# Designing an antibody against tRNA-specific adenosine deaminase

The target is tRNA-specific adenosine deaminase from Hyphomicrobiales.

Target sequence: MELAMEEAIKAQGAGEVPIGALVVHKDGEVISRAYNLTKTTYDPSAHAEINALRIATSKIENNILKDYDLYVTLEPCLMCTVAITNARIRRLYFGAYANQQNEFTSSESARYLSSQECNHRPDIYGGILEIQNRELIKSFFQSKREG

Starting antibody Fv, numbered sequentially along each chain: VH: EVQLVQSGPELKKPGASVKVSCKASGYTFTLFPINWVRQAPGQGLEWMGWIIIILDKPTYADDFKGRFVFSLDTSVSTAYLQISSLKAEDTAVYYCERRNWDSNWGQGTLVTVSS VL: DIQVTQSPSSLSASVGDRVTITCITSTDTLGVLNWYQQKPGKVPKLLISGARNLQPGVPSRFSGSGSGTDFTLTISSLQPEDVATYYCLQFFELPFTFGQGTKVEIK

Here is the predicted structure of the unmutated complex.
Amino acid sequence: MELAMEEAIKAQGAGEVPIGALVVHKDGEVISRAYNLTKTTYDPSAHAEINALRIATSKIENNILKDYDLYVTLEPCLMCTVAITNARIRRLYFGAYANQQNEFTSSESARYLSSQECNHRPDIYGGILEIQNRELIKSFFQSKREG
Amino acid sequence: EVQLVQSGPELKKPGASVKVSCKASGYTFTLFPINWVRQAPGQGLEWMGWIIIILDKPTYADDFKGRFVFSLDTSVSTAYLQISSLKAEDTAVYYCERRNWDSNWGQGTLVTVSS
Amino acid sequence: DIQVTQSPSSLSASVGDRVTITCITSTDTLGVLNWYQQKPGKVPKLLISGARNLQPGVPSRFSGSGSGTDFTLTISSLQPEDVATYYCLQFFELPFTFGQGTKVEIK
């Protein structure tokens, strides 16, 4: 998780929502590192998770990441959750929860993962360095206007 | 308002050490890294590295690995740059910087190393 | 490491001239590049973030453009107060790197 936070801080420096992600082989090798670039690239899908998945699949020349875990500093949105399942990610680790209730089970992502549309479900672990990750996200919204 | 206030100018002999301070105010110190930037007289800006305060983790550019050490005292919202075994080539203005959607610079600290 | 090559190293222009400064990076930086102004005897000041976003309070005669590896800072009508050294910084990947700087003078 600390390496994902380093990526989030790169996003912060770029004026992006400070979200970072890693794809890590089950043996511990970090295959990709990425951060949020939606404003910088004019691409609303350029989330940290999506960027990390793209780099990882390109490196191994395979669209399937079944032996890989994804770390992300913020609970993934529905778009990223679907992408994570499409890539067959083994385990999802996330930092801050998307809501103040700190519960993943009531999210749109959780509903998708329980649905018949979902054909792959990673093991999911949330709340890792949650306070630090949440404070980093809040710092972005406390920053004044982007120019 | 965000402010970075650096310690005053230093005059040192070769072989000595110096410790430059950068005191931050007007924001939550732990949430933003501090960058260190060097500018030798008449020369351009050089990124020396940064310290991620939340992780207490410095990263140095290659030319600054060794004699240059970044450190923190979070109780007083202060970052430090220590330079050991000073050389004449270390004569420069040293800046601290906090970067976000904006960029806040300290006023700079002139370190002069003369034999 | 990402190399950043800035050109020209210096230029001299008349008041009202269009001035163009270029940064070329060795690798695609996805637009994660800033432009700074440093007036003589002053601390650096951020002018343009993310290649093209003009900072509050910066005159509209300044603009940034470019993508991939080629980035341009333009001053549409040079003014006497624009005498400074201009730097680009890539901060897409560590270590971050400044361009060498471009000194702008009035003649």
């Amino acid at each position: 998780m600390e390496l994902a936070m380093e990526e989030a801080i790169k996003a912060q420096g770029a004026g992006e929502v400070p979200i970072g992600a890693l794809v890590v082989h089950k043996d511990g090798e970090v295959i990709s590192r990425a951060y949020n670039l939606t404003k910088t690239t004019y691409d609303p899908s350029a989330h940290a998770e999506i960027n990390a998945l793209r780099i990882a699949t390109s490196k191994i020349e395979n669209n399937i990441l079944k032996d890989y875990d994804l770390y992300v500093t913020l609970e993934p949105c529905l778009m990223c959750t679907v992408a994570i399942t499409n890539a067959r990610i083994r385990r999802l680790y996330f930092g801050a929860y998307a809501n103040q209730q700190n519960e993943f089970t009531s999210s749109e992502s959780a509903r998708y993962l329980s649905s018949q549309e979902c054909n792959h479900r990673p093991d999911i672990y949330g709340g890792i360095l949650e306070i630090q990750n949440r404070e980093l996200i809040k710092s972005f919204f406390q920053s004044k206007r982007e120019g | 308002e965000v402010q970075l206030v650096q310690s005053g100018p230093e005059l040192k002999k070769p072989g000595a050490s110096v410790k430059v301070s950068c005191k931050a105010s007007g924001y939550t110190f732990t949430l933003f890294p501090i960058n260190w930037v060097r500018q030798a007289p008449g020369q351009g800006l050089e990124w020396m590295g940064w310290i991620i305060i939340i992780l207490d983790k410095p990263t140095y550019a290659d030319d600054f690995k060794g004699r240059f050490v970044f450190s923190l005292d979070t109780s007083v919202s202060t970052a430090y740059l220590q330079i050991s075994s000073l050389k004449a080539e270390d004569t420069a203005v040293y800046y601290c910087e906090r970067r976000n959607w904006d960029s806040n610079w300290g006023q700079g600290t002139l370190v002069t190393v003369s034999s | 490491d990402i190399q950043v090559t800035q050109s020209p190293s210096s230029l001299s222009a008349s008041v009202g001239d269009r001035v163009t400064i270029t940064c070329i990076t060795s690798t695609d930086t996805l637009g994660v590049l800033n432009w700074y102004q440093q007036k003589p005897g002053k601390v650096p000041k951020l002018l343009i973030s993310g290649a093209r976003n003009l900072q509050p309070g910066v005159p509209s005669r300044f603009s940034g453009s470019g993508s991939g590896t080629d980035f341009t800072l333009t001053i549409s009508s040079l003014q006497p107060e624009d005498v400074a050294t201009y730097y680009c910084l890539q901060f897409f990947e560590l270590p971050f790197t400044f361009g060498q700087g471009t000194k702008v003078e009035i003649k």

All structures and outcomes here are a model's predictions, and none has been confirmed by experiment.

## The loops facing target I9, K10 and Q12

Q: What does heavy-chain P33A + I54M with light-chain E93D do? P33 rests against target I9 and I54 against target Q132, while E93 has no regular partner.

A: By the model, it is more likely to bind than the start, and it becomes the working design. D93 forms a salt bridge with target K10, M54 keeps the contact I54 had, and A33 grazes target I9 and Q12. Heavy-chain W50 and R99 gain packing against target K10 and G13, respectively. The new charge pair may help, though no substitution is isolated.

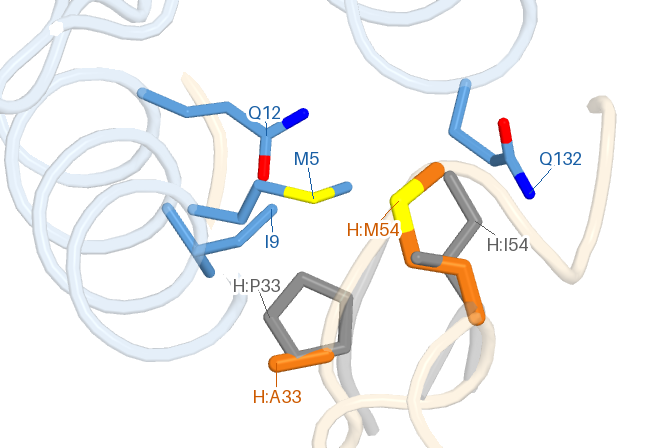
Heavy-chain I54M + P33A beside target M5, I9, Q12 and Q132, with old side chains gray, new ones orange and target residues blue. In every panel, a dashed line is a polar contact in that particular model; the description keeps to bonds found in a majority of the models.

Q: What about heavy-chain F32Y with light-chain D93Q? F32 lies against target Q12, and D93 pairs with target K10.

A: The model rates it far less likely to bind, so the working design stays. The antibody cannot be placed reliably. Glutamine removes the bridge's charge, and tyrosine's hydroxyl may crowd the target, so either could be responsible.

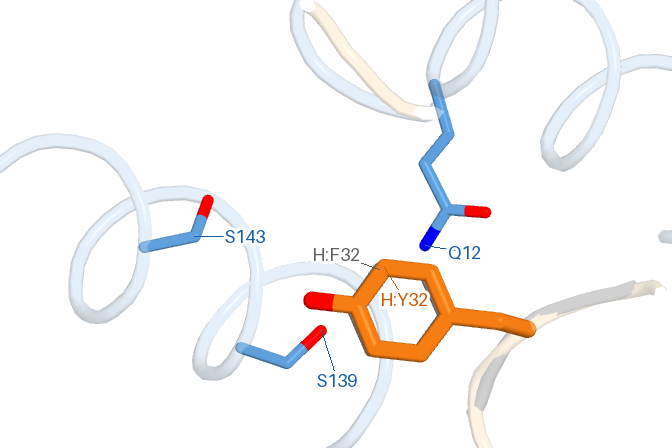
Heavy-chain F32Y near target Q12, S139 and S143.

## Around the CDR3 loops

Q: How does heavy-chain W101T with light-chain V32L + F91H fare? W101 skims target Q12, G15, S143 and K144, V32 skims target A14, Y35, L37 and T40, and F91 covers target G13 and A14.

A: Its modelled chance of binding is about the same, and it is not kept. L32 fits more closely against target A14, Y35 and T40, but T101 and H91 make only faint contact, and light-chain R52 loses target Y42. Gains and losses may cancel.

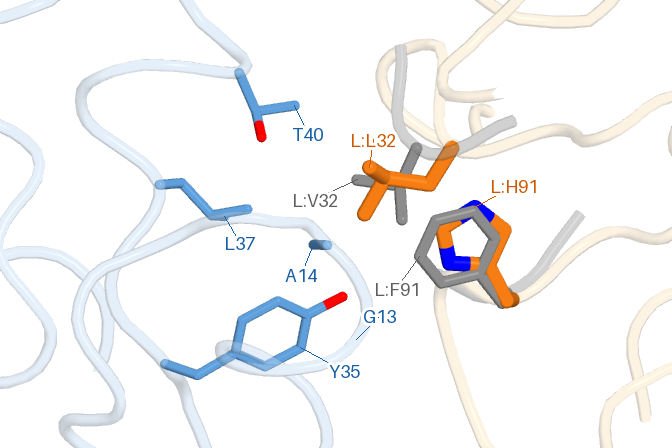
Light-chain V32L + F91H near target G13, A14, Y35, L37 and T40.

Q: What follows from heavy-chain D102K with light-chain F96Y? Neither original residue touches the target consistently.

A: This design is more likely to bind, by the model, and both substitutions carry forward. K102 hydrogen-bonds to the backbone of target G147, and Y96 brushes target K10. A positive side chain plausibly suits the neighborhood of acidic target E146 better than a negative one.

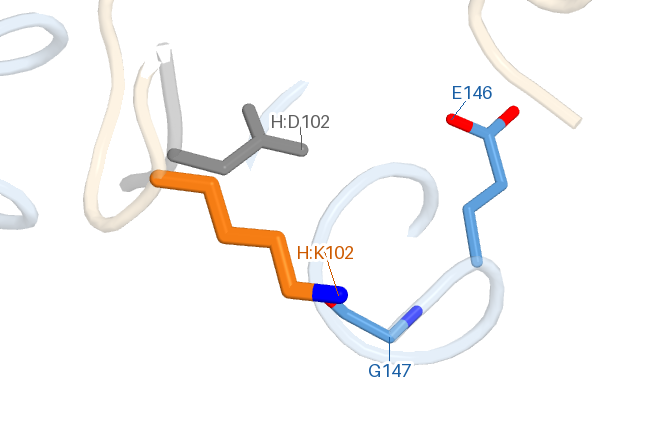
Heavy-chain D102K near target E146 and G147.

Q: What happens with heavy-chain W101G and light-chain F91L? W101 now leans on target S143, K144 and G147, and F91 on target G13 and A14.

A: The model finds binding more likely, making this the working design. G101 forms backbone-to-backbone hydrogen bonds with target Q12 and G13, while L91 makes only glancing contact. Heavy-chain N100 gains packing against target S143 and a hydrogen bond to target E146, and light-chain L30 meets target L37. Flexible glycine may let the loop settle closer, although L91 could also contribute.

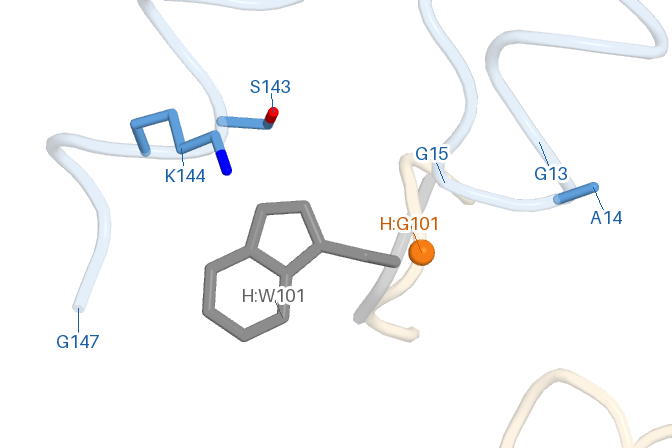
Heavy-chain W101G near target G13, A14, G15, S143, K144 and G147.

## The CDR1 loops and their neighbors

Q: What does light-chain L30F + P56E do? L30 sits against target L37, and P56 just reaches target G147.

A: Binding is about as likely as before in the model, and the working design stands. F30 grazes target L37, T40 and T41, E56 finds no lasting partner, and light-chain R52 loses its hydrogen bonds to target T40 and Y42. This patch seems tolerant of change.

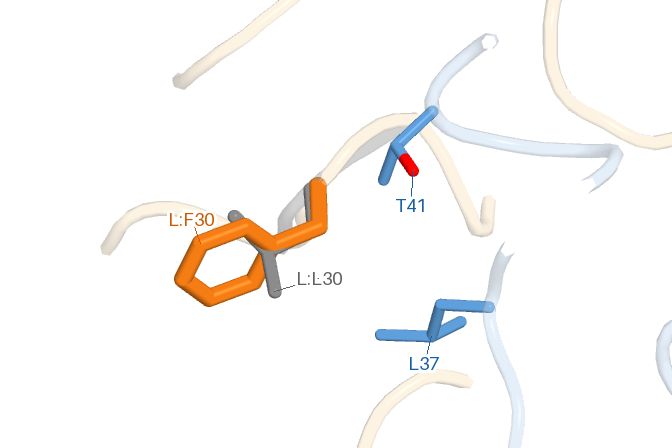
Light-chain L30F near target L37 and T41.

Q: And heavy-chain F32I + I52D? F32 contacts target Q12 and S139, while I52 lies across target E6 and I9.

A: By the model, this design is far less likely to bind, and it is dropped. No dependable binding arrangement emerges. Aspartate would put a negative charge beside acidic target E6 and nonpolar I9, and losing the F32 ring may also cost packing.

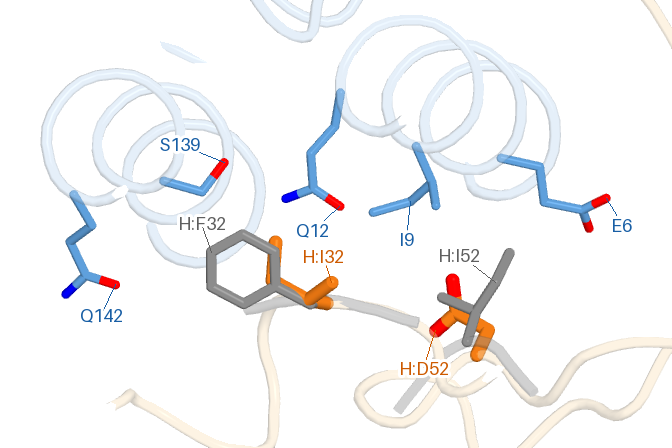
Heavy-chain I52D + F32I, overlaid on the working design's pose, near target E6, I9, Q12, S139 and Q142.

Q: How does heavy-chain Y27A + I52L + K102D compare? Y27 brushes target E146, I52 contacts target E6 and I9, and K102 now hydrogen-bonds to the backbone of target S143.

A: It is predicted to be less likely to bind and is set aside. A27 and L52 keep the same partners, but D102 disengages. Heavy-chain V2 and R98 lose their packing and salt bridge, respectively, with target E146. Target Q12 trades its hydrogen bond with heavy-chain L31 for bonds with heavy-chain R99 and N100. Repulsion between D102 and target E146 is a plausible cause.

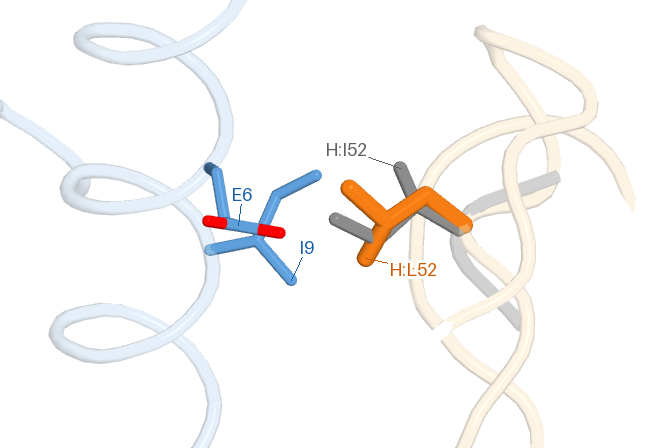
Heavy-chain I52L near target E6 and I9.

Q: What comes of light-chain L30Q + V32W + F92W? L30 contacts target L37, V32 skims target A14, Y35, L37 and T40, and the F92 backbone hydrogen-bonds to target Y35.

A: Binding becomes far less likely, by the model, and nothing carries forward. The complex is too uncertain for its contacts to be read. Two tryptophans may be too bulky here, and glutamine is a polar partner for target L37.

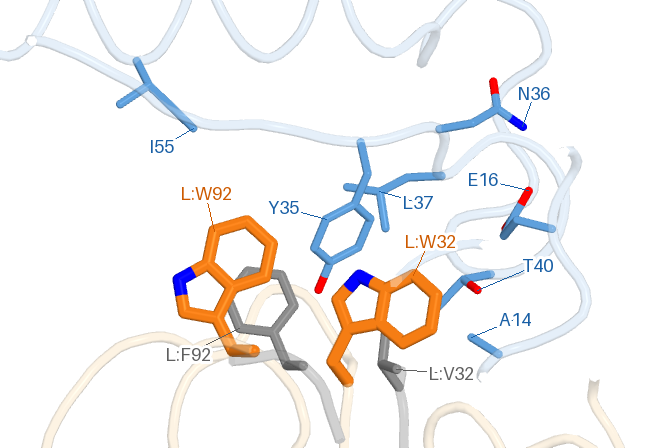
Light-chain V32W + F92W near target A14, E16, Y35, N36, L37, T40 and I55.

## Heavy-chain CDR1 and the other contact loops

Q: What about heavy-chain L31H + F32Y? L31 rests against target E135 and S139, and its backbone hydrogen-bonds to target Q12. F32 contacts target Q12 and S139.

A: The model judges it far less likely to bind, leaving the working design in place. There is no trustworthy pose to inspect. Both designs containing F32Y fall sharply, which suggests the hydroxyl fits poorly, but neither tests it alone.

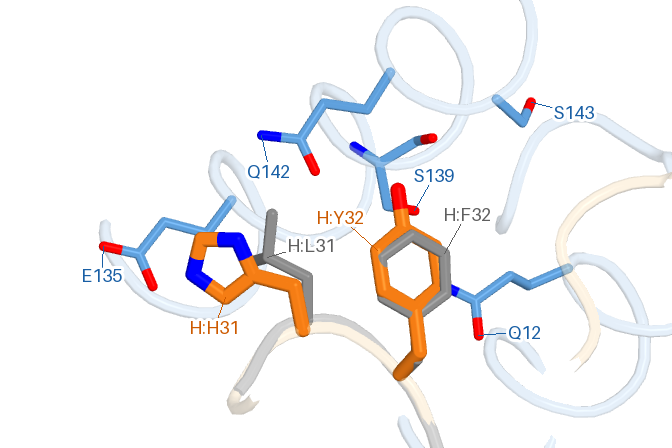
Heavy-chain L31H + F32Y, overlaid on the working design's pose, near target Q12, E135, S139, Q142 and S143.

Q: How does heavy-chain L31F + N100Q fare? L31 engages target Q12, E135 and S139, while N100 engages target S143 and E146.

A: This pair is discarded as far less likely to bind, by the model. With the antibody's placement unresolved, contacts cannot explain why. Both side chains grow, perhaps beyond what a close fit allows.

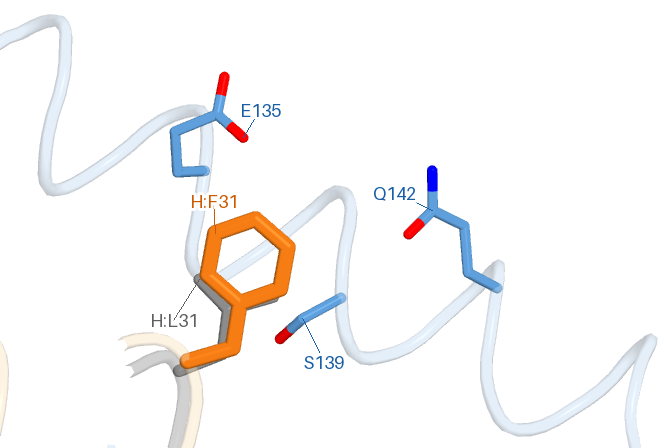
Heavy-chain L31F near target E135, S139 and Q142.

Q: What does heavy-chain A33P + K102D, which restores two starting residues, do? A33 grazes target I9 and Q12, and K102 bonds to the backbone of target S143.

A: In the model it is less likely to bind, so A33 and K102 stay. P33 regains its fit against target I9, but heavy-chain W50 loses target K10. D102 has no stable partner, and heavy-chain V2 and R98 again lose target E146. The repetition points to the charge at position 102, though proline may share the blame.

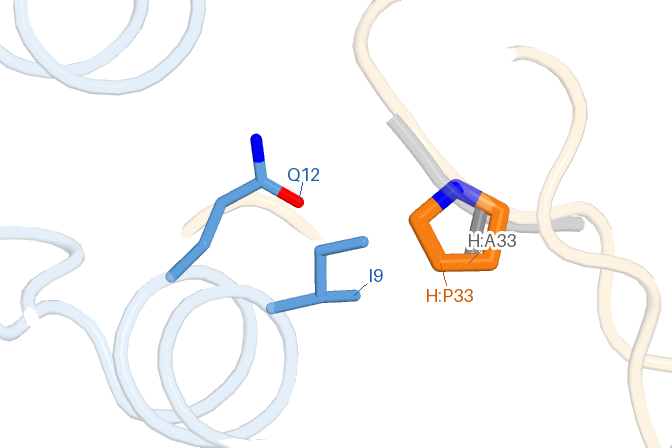
Heavy-chain A33P near target I9 and Q12.

Q: And heavy-chain L31A + I52V? L31 meets target Q12, E135 and S139, and I52 meets target E6 and I9.

A: It comes out far less likely to bind, by the model, and is not adopted. The prediction offers no reliable complex. Shortening both side chains probably removes useful packing against the target's helices.

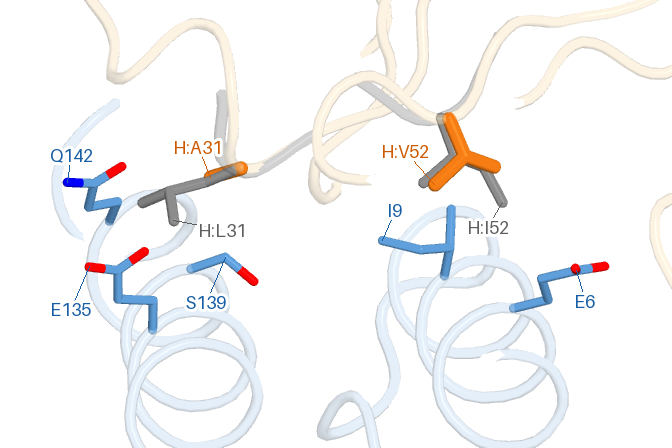
Heavy-chain L31A + I52V, overlaid on the working design's pose, near target E6, I9, E135, S139 and Q142.

Q: What happens with light-chain R52L + L91I? R52 lies against target Y42 and hydrogen-bonds to it and to the backbone of target T40. L91 skims target G13, A14 and Y35.

A: The model finds it about equally likely to bind, and the working design is retained. L52 stays against target Y42 without the hydrogen bonds, and I91 settles against target A14. Either those bonds add little or the new packing offsets their loss.

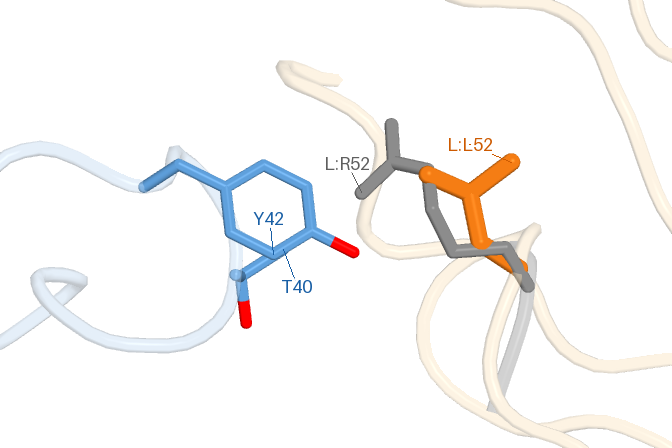
Light-chain R52L near target T40 and Y42.

## The whole interface

The best design carries heavy-chain P33A + I54M + W101G + D102K and light-chain F91L + E93D + F96Y. By the model, it is far more likely to bind than the start, and its interface is confidently predicted.

Final sequence: VH: EVQLVQSGPELKKPGASVKVSCKASGYTFTLFAINWVRQAPGQGLEWMGWIIIMLDKPTYADDFKGRFVFSLDTSVSTAYLQISSLKAEDTAVYYCERRNGKSNWGQGTLVTVSS VL: DIQVTQSPSSLSASVGDRVTITCITSTDTLGVLNWYQQKPGKVPKLLISGARNLQPGVPSRFSGSGSGTDFTLTISSLQPEDVATYYCLQLFDLPYTFGQGTKVEIK

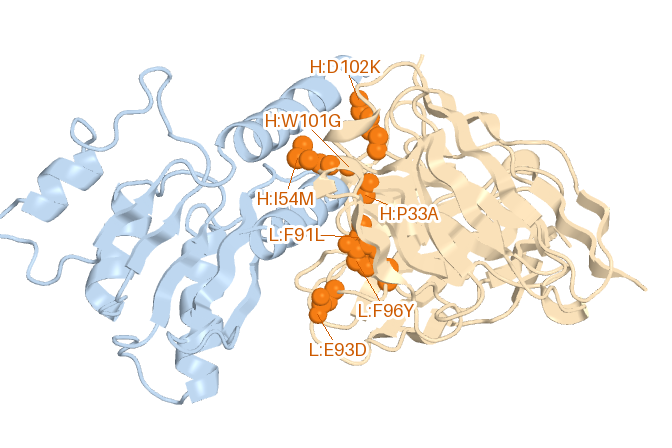
The final complex, with the target pale blue, the antibody pale orange and side chains that differ from the start as orange spheres.

The predictions favor a close fit of the heavy chain against the target's helices, though every lesson comes from combined substitutions. Heavy-chain L31 and F32 supply a medium aliphatic side chain and a plain aromatic ring around target Q12 and S139, and every design altering either fares far worse. Nonpolar heavy-chain W50, I52, M54 and L55 cover the surface around target M5, I9 and L136. Beside them, salt bridges join heavy-chain K57 to target E6 and light-chain D93 to target K10.

In heavy-chain CDR3, the model favors glycine at 101, whose backbone meets target Q12 and G13, with positive R98, polar N100 and positive K102 near target E146. Light-chain positions 30, 52 and 91 appear more tolerant.

The predictions argue against resizing heavy-chain 31 or 32, placing aspartate at heavy-chain 52 or 102, and putting tryptophans together at light-chain 32 and 92.